Biochemist: The target is a copper-binding protein from Polynucleobacter, possibly just one domain of it.

Target sequence: MKKFVFGILFLITSLSWAAPDWTKAQIVKVEPERHRIVLKHERIQSIDMDAMTMLFDTAPKLNLKGYKAGDQVRFQVKISDGALEVVALEKAP

Starting nanobody: EVQLVESGGGVVQPGGSLRLSCVASRITVSEDQMAWYRQTPGNQRDWLATIIPDGNTAYADSVKGRFTVSRDNAKNTVYLQMNSLRPEDTALYYCRDDDDDYWGQGTLVTVSS

A model of the two together, with the target as the first chain:
């Protein structure tokens, strides 16, 4: 018996994070074989993180070869099931 | 070899507070990015809080405003102050040295009436 006694409004308001924002950064260090990167990044809006220089784990499929310290980039982070990872990275224009 | 030893876990009622400690050896906590994670059975470790060498901090939304990461450099120790604890905060809590990718053994926090 799966009757909803809850209002239909329950699911409407919490929805539009499907497209994470890009954040600008400068690469401080890259460790491709360890899947890690150090970024001097601007504020990360999607997780309300202030601008700082921070080490991030990167998603295993993300190819870090071709990036080096000093590169201007933009990136996306994801907190998926609690894990914080860089999931997208590209050279900035 | 880096060693990280967490302590301070225990059983606490909802609304209560605990302070976790992470005592480090063979690194200097003020020079490394240090973090707290927690894990429930059957799930991956959830990131909670980070403190970087310059003293800046970052928090997951689920704990922001309730948890505070800090350190005492003289004791080579990182702390997690946990306030307003809820049953969903029940977990094994880990300290991590992000620079060297070392983890402590964890300390158990149980929040129940």
């Amino acid at each position: 018996m799966k009757k909803f006694v809850f209002g239909i409004l329950f699911l409407i308001t919490s929805l539009s994070w499907a497209a994470p924002d890009w954040t600008k950064a400068q690469i401080v260090k890259v460790e491709p074989e360890r899947h890690r990167i150090v970024l001097k990044h601007e504020r990360i809006q999607s997780i309300d993180m202030d601008a700082m220089t921070m080490l991030f784990d990167t998603a295993p499929k993300l190819n870090l070869k071709g990036y080096k310290a000093g590169d201007q980039v933009r990136f996306q982070v994801k907190i998926s099931d609690g894990a914080l990872e860089v999931v997208a990275l590209e050279k900035a224009p | 070899e880096v060693q990280l030893v967490e302590s301070g876990g225990g059983v606490v009622q909802p609304g209560g507070s605990l302070r976790l400690s992470c005592v480090a050896s063979r690194i200097t906590v003020s020079e490394d990015q240090m973090a707290w994670y927690r894990q429930t059975p059957g799930n991956q470790r959830d990131w909670l809080a980070t403190i970087i060498p310059d003293g800046n901090t970052a928090y997951a939304d689920s704990v922001k405003g309730r948890f505070t990461v800090s350190r005492d450099n003289a004791k080579n120790t990182v702390y997690l102050q946990m306030n307003s604890l809820r049953p969903e905060d029940t977990a094994l809590y880990y300290c991590r040295d992000d620079d060297d990718d070392y983890w402590g053994q964890g300390t158990l926090v149980t929040v129940s009436s």

Where is the site?

Structural biologist: It spans the target's Asp48 to Asp57, a loop and strand, with Arg34, Arg36 and Asp81 to Leu84. Numbering runs sequentially along each chain, without an antibody scheme. All structures and binding effects here are computed, not measured.

Biochemist: The starting design is our template, and the substitutions are all in the nanobody. In CDR3, Asp98 and Asp99 make backbone hydrogen bonds to the target's Arg36, while Asp101 grazes Arg34 and Arg36. With D98M/D99E/D101A, does predicted binding drop?

Structural biologist: No, it stays about level, so we keep the template. Met98 adds contact with the target's Leu55, and both hydrogen bonds persist, presumably because backbone bonds need no particular side chain.

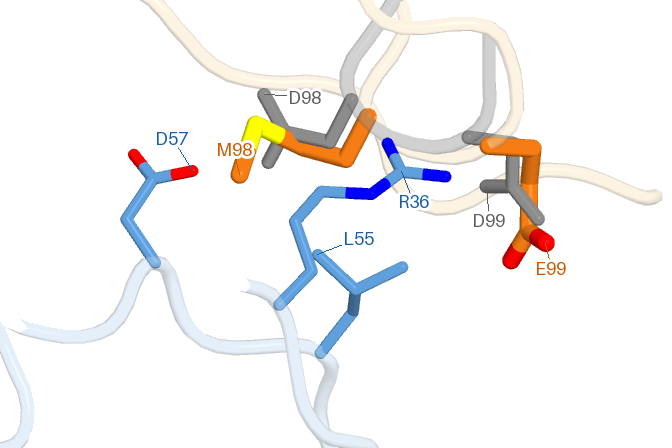
D98M and D99E near the target's Arg36, Leu55 and Asp57, with old side chains gray, new ones orange and target residues blue. Throughout, dashed lines are the polar contacts of just the one model drawn; the text counts only contacts that most of the models share.

Biochemist: Thr50 in CDR2 rests against the target's Met54, and Asp100 skims Arg34 and Arg36. Does T50A/D100N make a stronger partner?

Structural biologist: An equivalent one is predicted, and the template stands. Ala50 hardly reaches Met54 and Asn100 remains peripheral, so some lost packing seems tolerable.

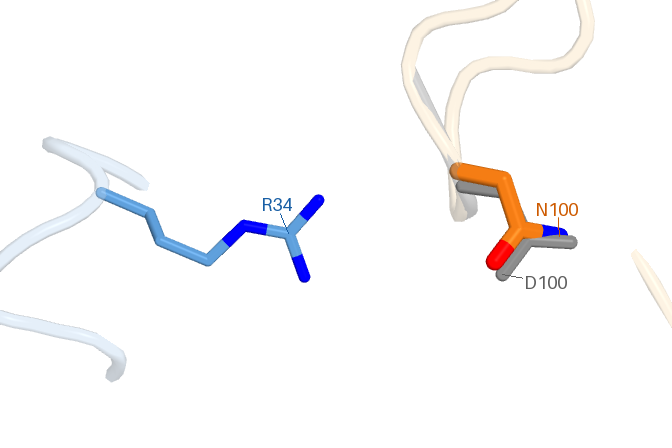
D100N beside the target's Arg34.

Biochemist: Ile52 lies against the target's Met52, Thr57 brushes it, and Asp99 bonds to Arg36. Could I52R/T57S/D99T cost some grip?

Structural biologist: Yes, the predicted grip loosens, and no reliable arrangement emerges. A long, charged arginine may fit poorly beside methionine, but the three substitutions cannot be separated.

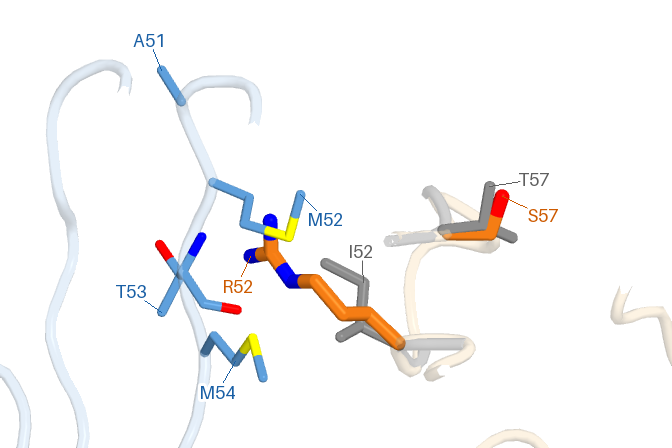
I52R and T57S, overlaid on the earlier pose, with the target's Ala51 to Met54.

Biochemist: Also in CDR2, Asp54 has no lasting contact and Asn56 only grazes the target's Met52. Is D54E/N56R bad news?

Structural biologist: No, the prediction is good news, and this becomes the template. Arg56 lies against Met52 and hydrogen-bonds to the target's Ala51 backbone, while Glu54 stays unengaged. Arginine's reach may help, though neither substitution is tested alone.

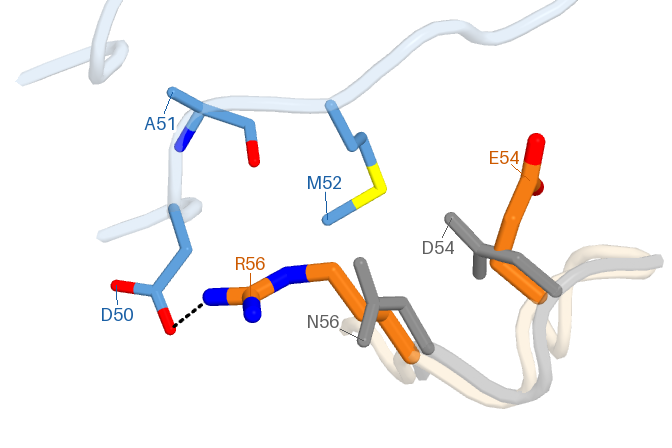
D54E and N56R with the target's Asp50, Ala51 and Met52.

Biochemist: Assume D98I/D100Q, replacing the backbone-bonded Asp98 and the peripheral Asp100. Is binding expected to fall?

Structural biologist: Yes, it is predicted to fall. Ile98 keeps the Arg36 bond and adds contact with the target's Leu55, while Gln100 has no stable partner. These contacts do not readily explain the loss.

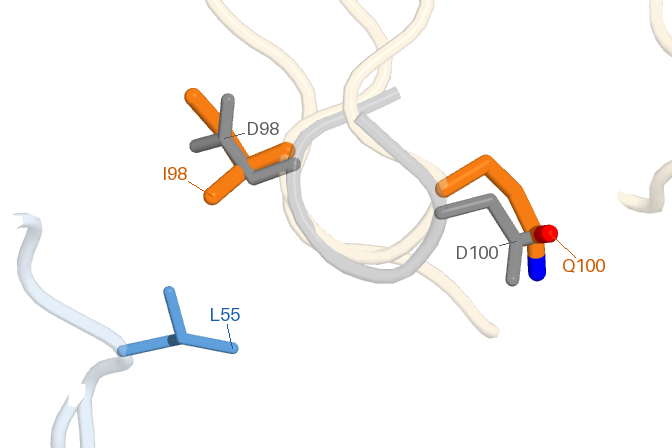
D98I and D100Q with the target's Leu55.

Biochemist: Would D98S/D100T/D101N, removing three acids near the target's Arg36, give a stronger partner?

Structural biologist: A comparable one is predicted, so the template stays. Ser98 retains the backbone bond, and Thr100 and Asn101 just brush Arg36. Those negative charges appear dispensable.

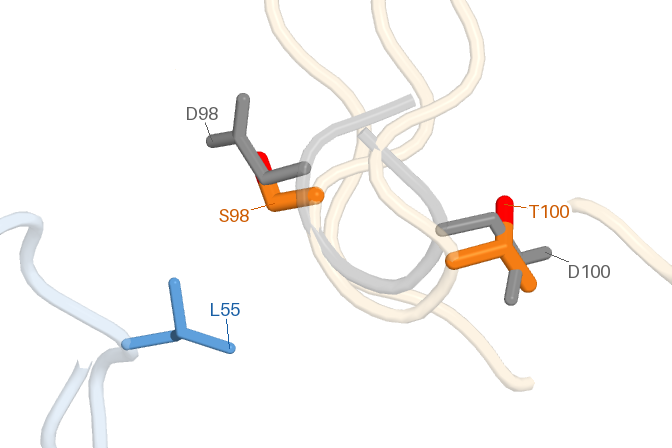
D98S and D100T with the target's Leu55.

Biochemist: Arg96 in CDR3 forms a salt bridge with the target's Asp57, close to the like-charged Arg36. Asp101 touches only lightly. Could R96K/D101Q weaken the hold?

Structural biologist: Yes, the modelled hold weakens. Lys96 keeps the bridge and Gln101 grazes Arg36 and Asp57, but the nanobody's Asp46 loses contact with the target's Gly82. The binder may shift subtly, so preserving charge is no guarantee.

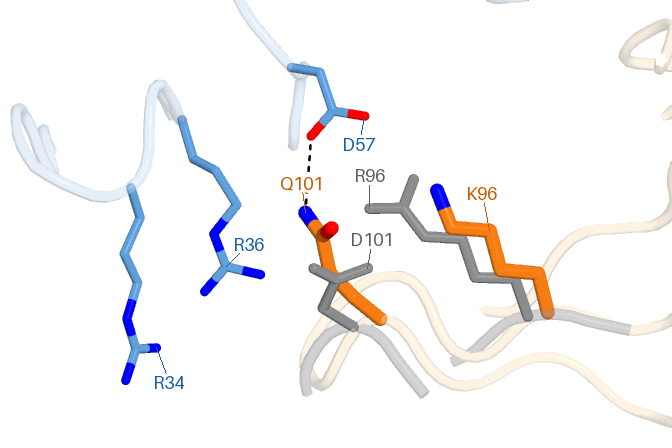
R96K and D101Q with the target's Arg34, Arg36 and Asp57.

Biochemist: Arg56 contacts the target's Met52 and bonds to Ala51. Is R56S bad news?

Structural biologist: Neither good nor bad, by prediction, and Arg56 stays. Ser56 loses the hydrogen bond but still meets Met52, which suggests that bond contributes little.

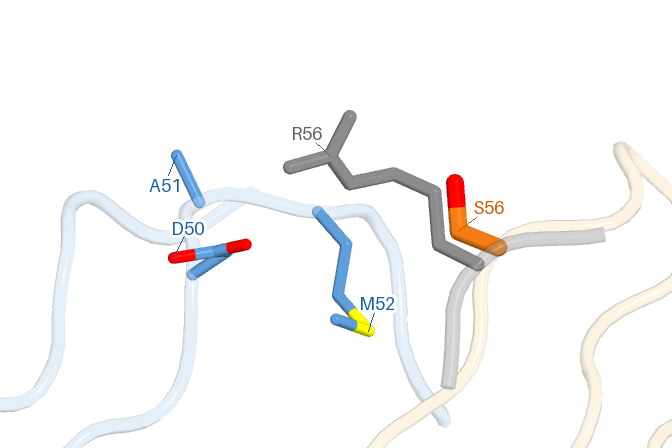
R56S with the target's Asp50, Ala51 and Met52.

Biochemist: Thr50 and Ile52 sit against the target's Met54 and Met52, respectively. With T50I/I52F, does binding drop?

Structural biologist: Yes, predicted binding drops sharply, leaving no trustworthy pose. Hydrophobic groups usually suit methionine, but these larger ones may lack room.

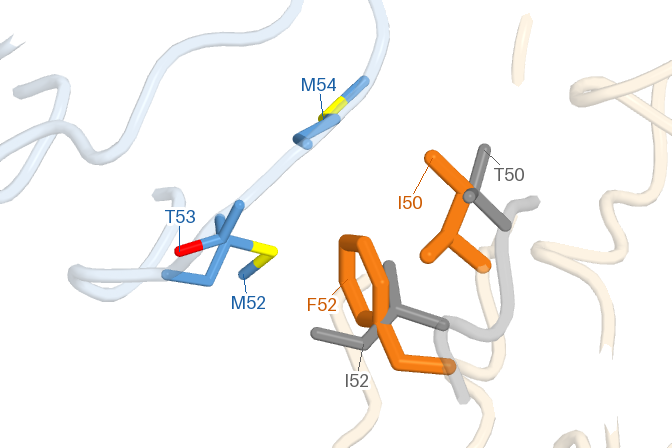
T50I and I52F with the target's Met52, Thr53 and Met54.

Biochemist: Gln33 in CDR1 lies against the target's Leu55 and hydrogen-bonds to its backbone. Does the next step, Q33I, make a stronger partner?

Structural biologist: No, a far weaker one is predicted, with its placement uncertain. Isoleucine's side chain cannot hydrogen-bond, so this single substitution suggests that glutamine's amide matters.

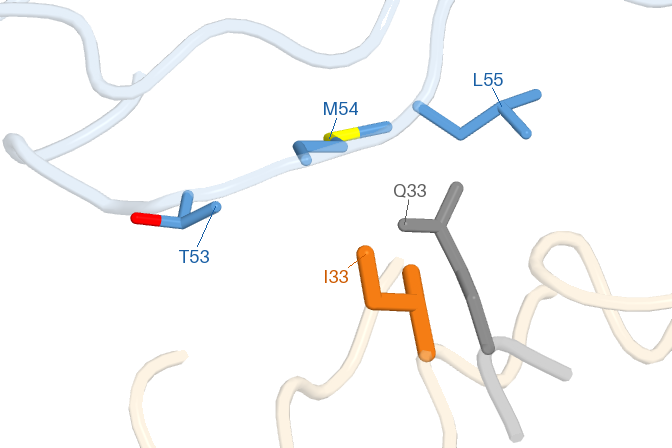
Q33I with the target's Thr53, Met54 and Leu55.

Biochemist: Q33W/A58W replaces that glutamine along with Ala58 in CDR2, which nestles against the target's Met49. Could it cost grip?

Structural biologist: Yes, the computed grip loosens greatly, and no dependable complex forms. Losing Gln33 might suffice, although tryptophan could also crowd either position.

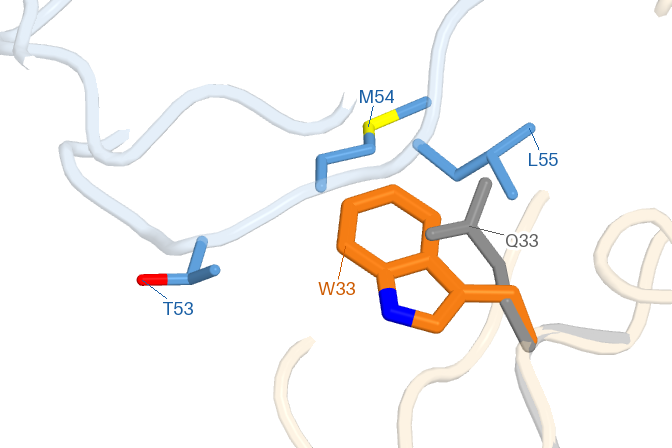
Q33W, overlaid on the earlier pose, with the target's Thr53, Met54 and Leu55.

Biochemist: Ile52 and Arg56 share the target's Met52, Arg56 also bonds to Ala51, and Tyr59 has no consistent contact. Is I52Y/R56F/Y59R bad news?

Structural biologist: Yes, the prediction is much worse, with no convincing fit. Two new rings might crowd Met52, though Arg59 could contribute too.

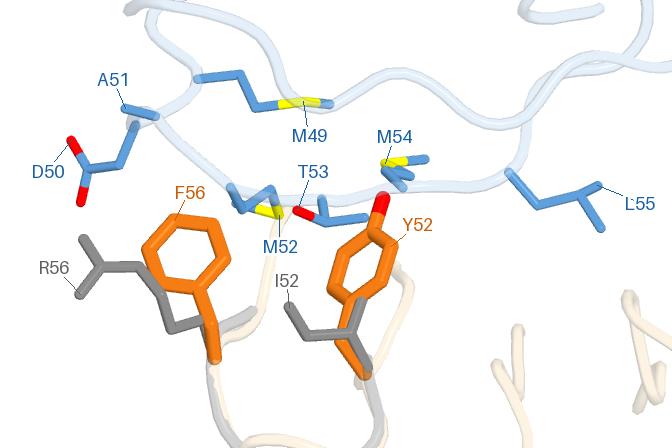
I52Y and R56F, overlaid on the earlier pose, with the target's Met49 to Leu55.

Biochemist: Assume A58V/R96N/D98T, at residues contacting the target's Met49, Asp57 and Arg36, respectively. Does binding decline?

Structural biologist: Yes, a steep decline is predicted, and the pose is unresolved. Valine adds bulk, asparagine cannot form a salt bridge, and threonine branches near the backbone. Any of these could be responsible.

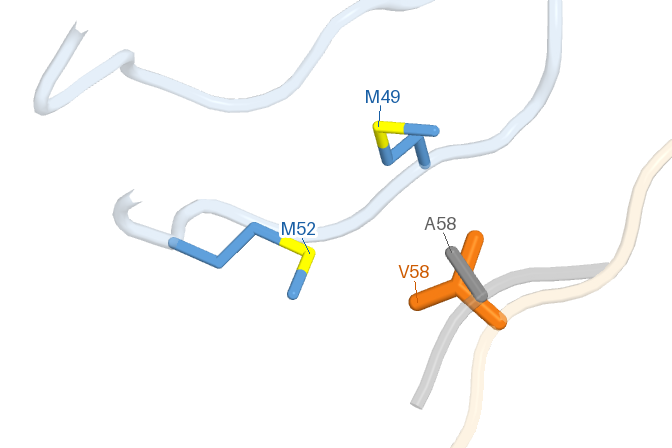
A58V with the target's Met49 and Met52.

Biochemist: Returning to Gln33 by the target's Leu55 and Ala58 by Met49, does Q33T/A58K give a stronger partner?

Structural biologist: No, a much weaker one is expected, without a reliable pose. Threonine is polar but may be too short to replace glutamine's bond, and lysine may be too long for alanine's place.

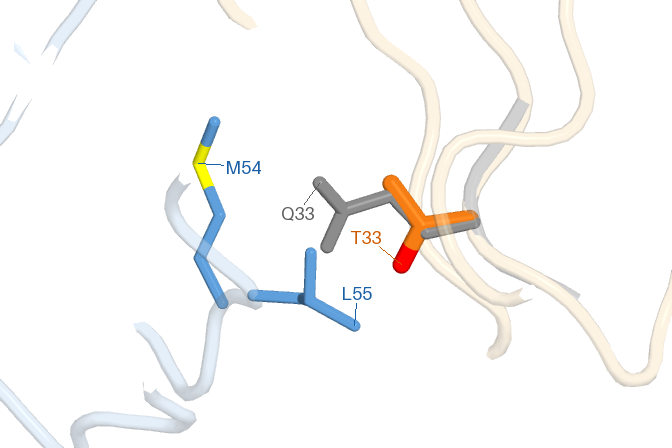
Q33T, overlaid on the earlier pose, with the target's Met54 and Leu55.

Biochemist: Could I52T alone loosen the grip, given Ile52's contact with the target's Met52?

Structural biologist: No, the predicted grip tightens, making this the template. Thr52 only brushes Met52 and Thr53, so added contact cannot explain it. A smaller, polar side chain may sit more comfortably beside this strand.

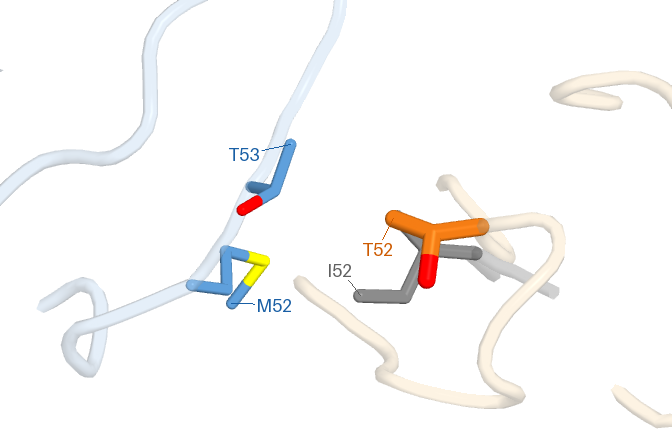
I52T with the target's Met52 and Thr53.

Biochemist: Thr52 now touches lightly, as do Asp100 and Asp101 near the target's Arg34 and Arg36. Is T52N/D100W/D101S bad news?

Structural biologist: No, it is predicted good news, and the template takes all three. Asn52 rests against Met52 and hydrogen-bonds to the target's Thr53 backbone, while Trp100 and Ser101 remain marginal. Arg96 loses both its Asp57 bridge and its potentially repulsive closeness to Arg36. The new bond plausibly helps, but is not tested in isolation.

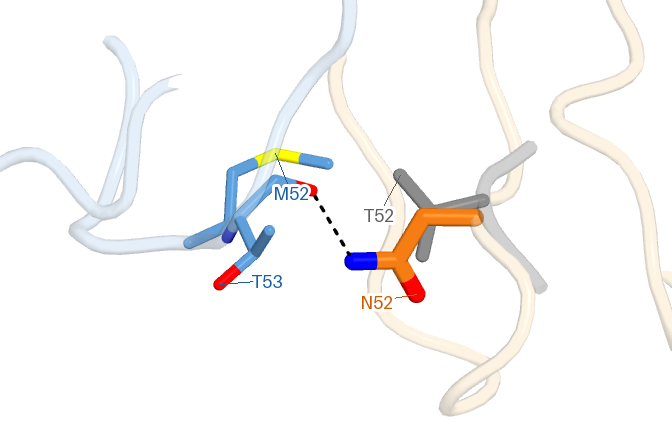
T52N with the target's Met52 and Thr53.

Biochemist: Which design is best overall?

Structural biologist: That last one, carrying I52N/D54E/N56R/D100W/D101S. Its interface is modelled with confidence, and its predicted binding is far better than at the start.

Final sequence: EVQLVESGGGVVQPGGSLRLSCVASRITVSEDQMAWYRQTPGNQRDWLATINPEGRTAYADSVKGRFTVSRDNAKNTVYLQMNSLRPEDTALYYCRDDDWSYWGQGTLVTVSS

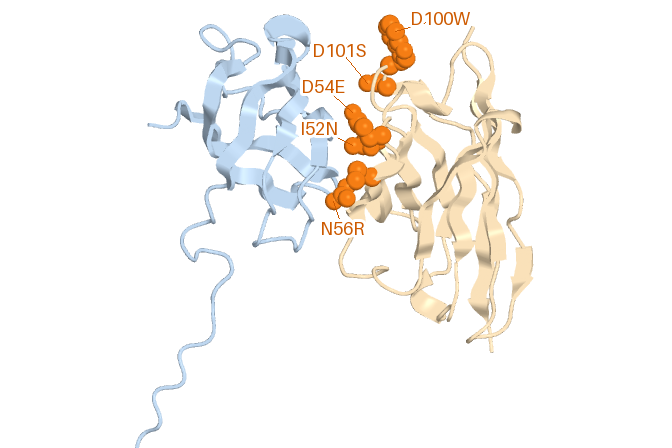
The final complex, with the target pale blue, the binder pale orange and side chains that differ from the start as orange spheres.

Biochemist: So what does this target want from a binder?

Structural biologist: The predictions favor polar side chains that reach its backbone while resting against its hydrophobic residues. That means Gln33 at the target's Leu55, and a compact polar residue at binder position 52, with asparagine reaching Thr53. Position 56 meets the target's Met52 with either arginine or serine. Small residues, Thr50 and Ala58, appear to suit the target's Met54 and Met49.

In the framework, which no step varies, Gln44 contacts the target's Asp81, Trp47 meets Gly82 and Leu84, and Lys64 pairs with Asp48. CDR3 holds Arg34 and Arg36 through backbone bonds and accepts several side chains, while the Asp57 salt bridge appears optional.

The predictions argue against replacing Gln33 or enlarging positions 50, 52 and 58, although the evidence against enlargement comes entirely from combined substitutions.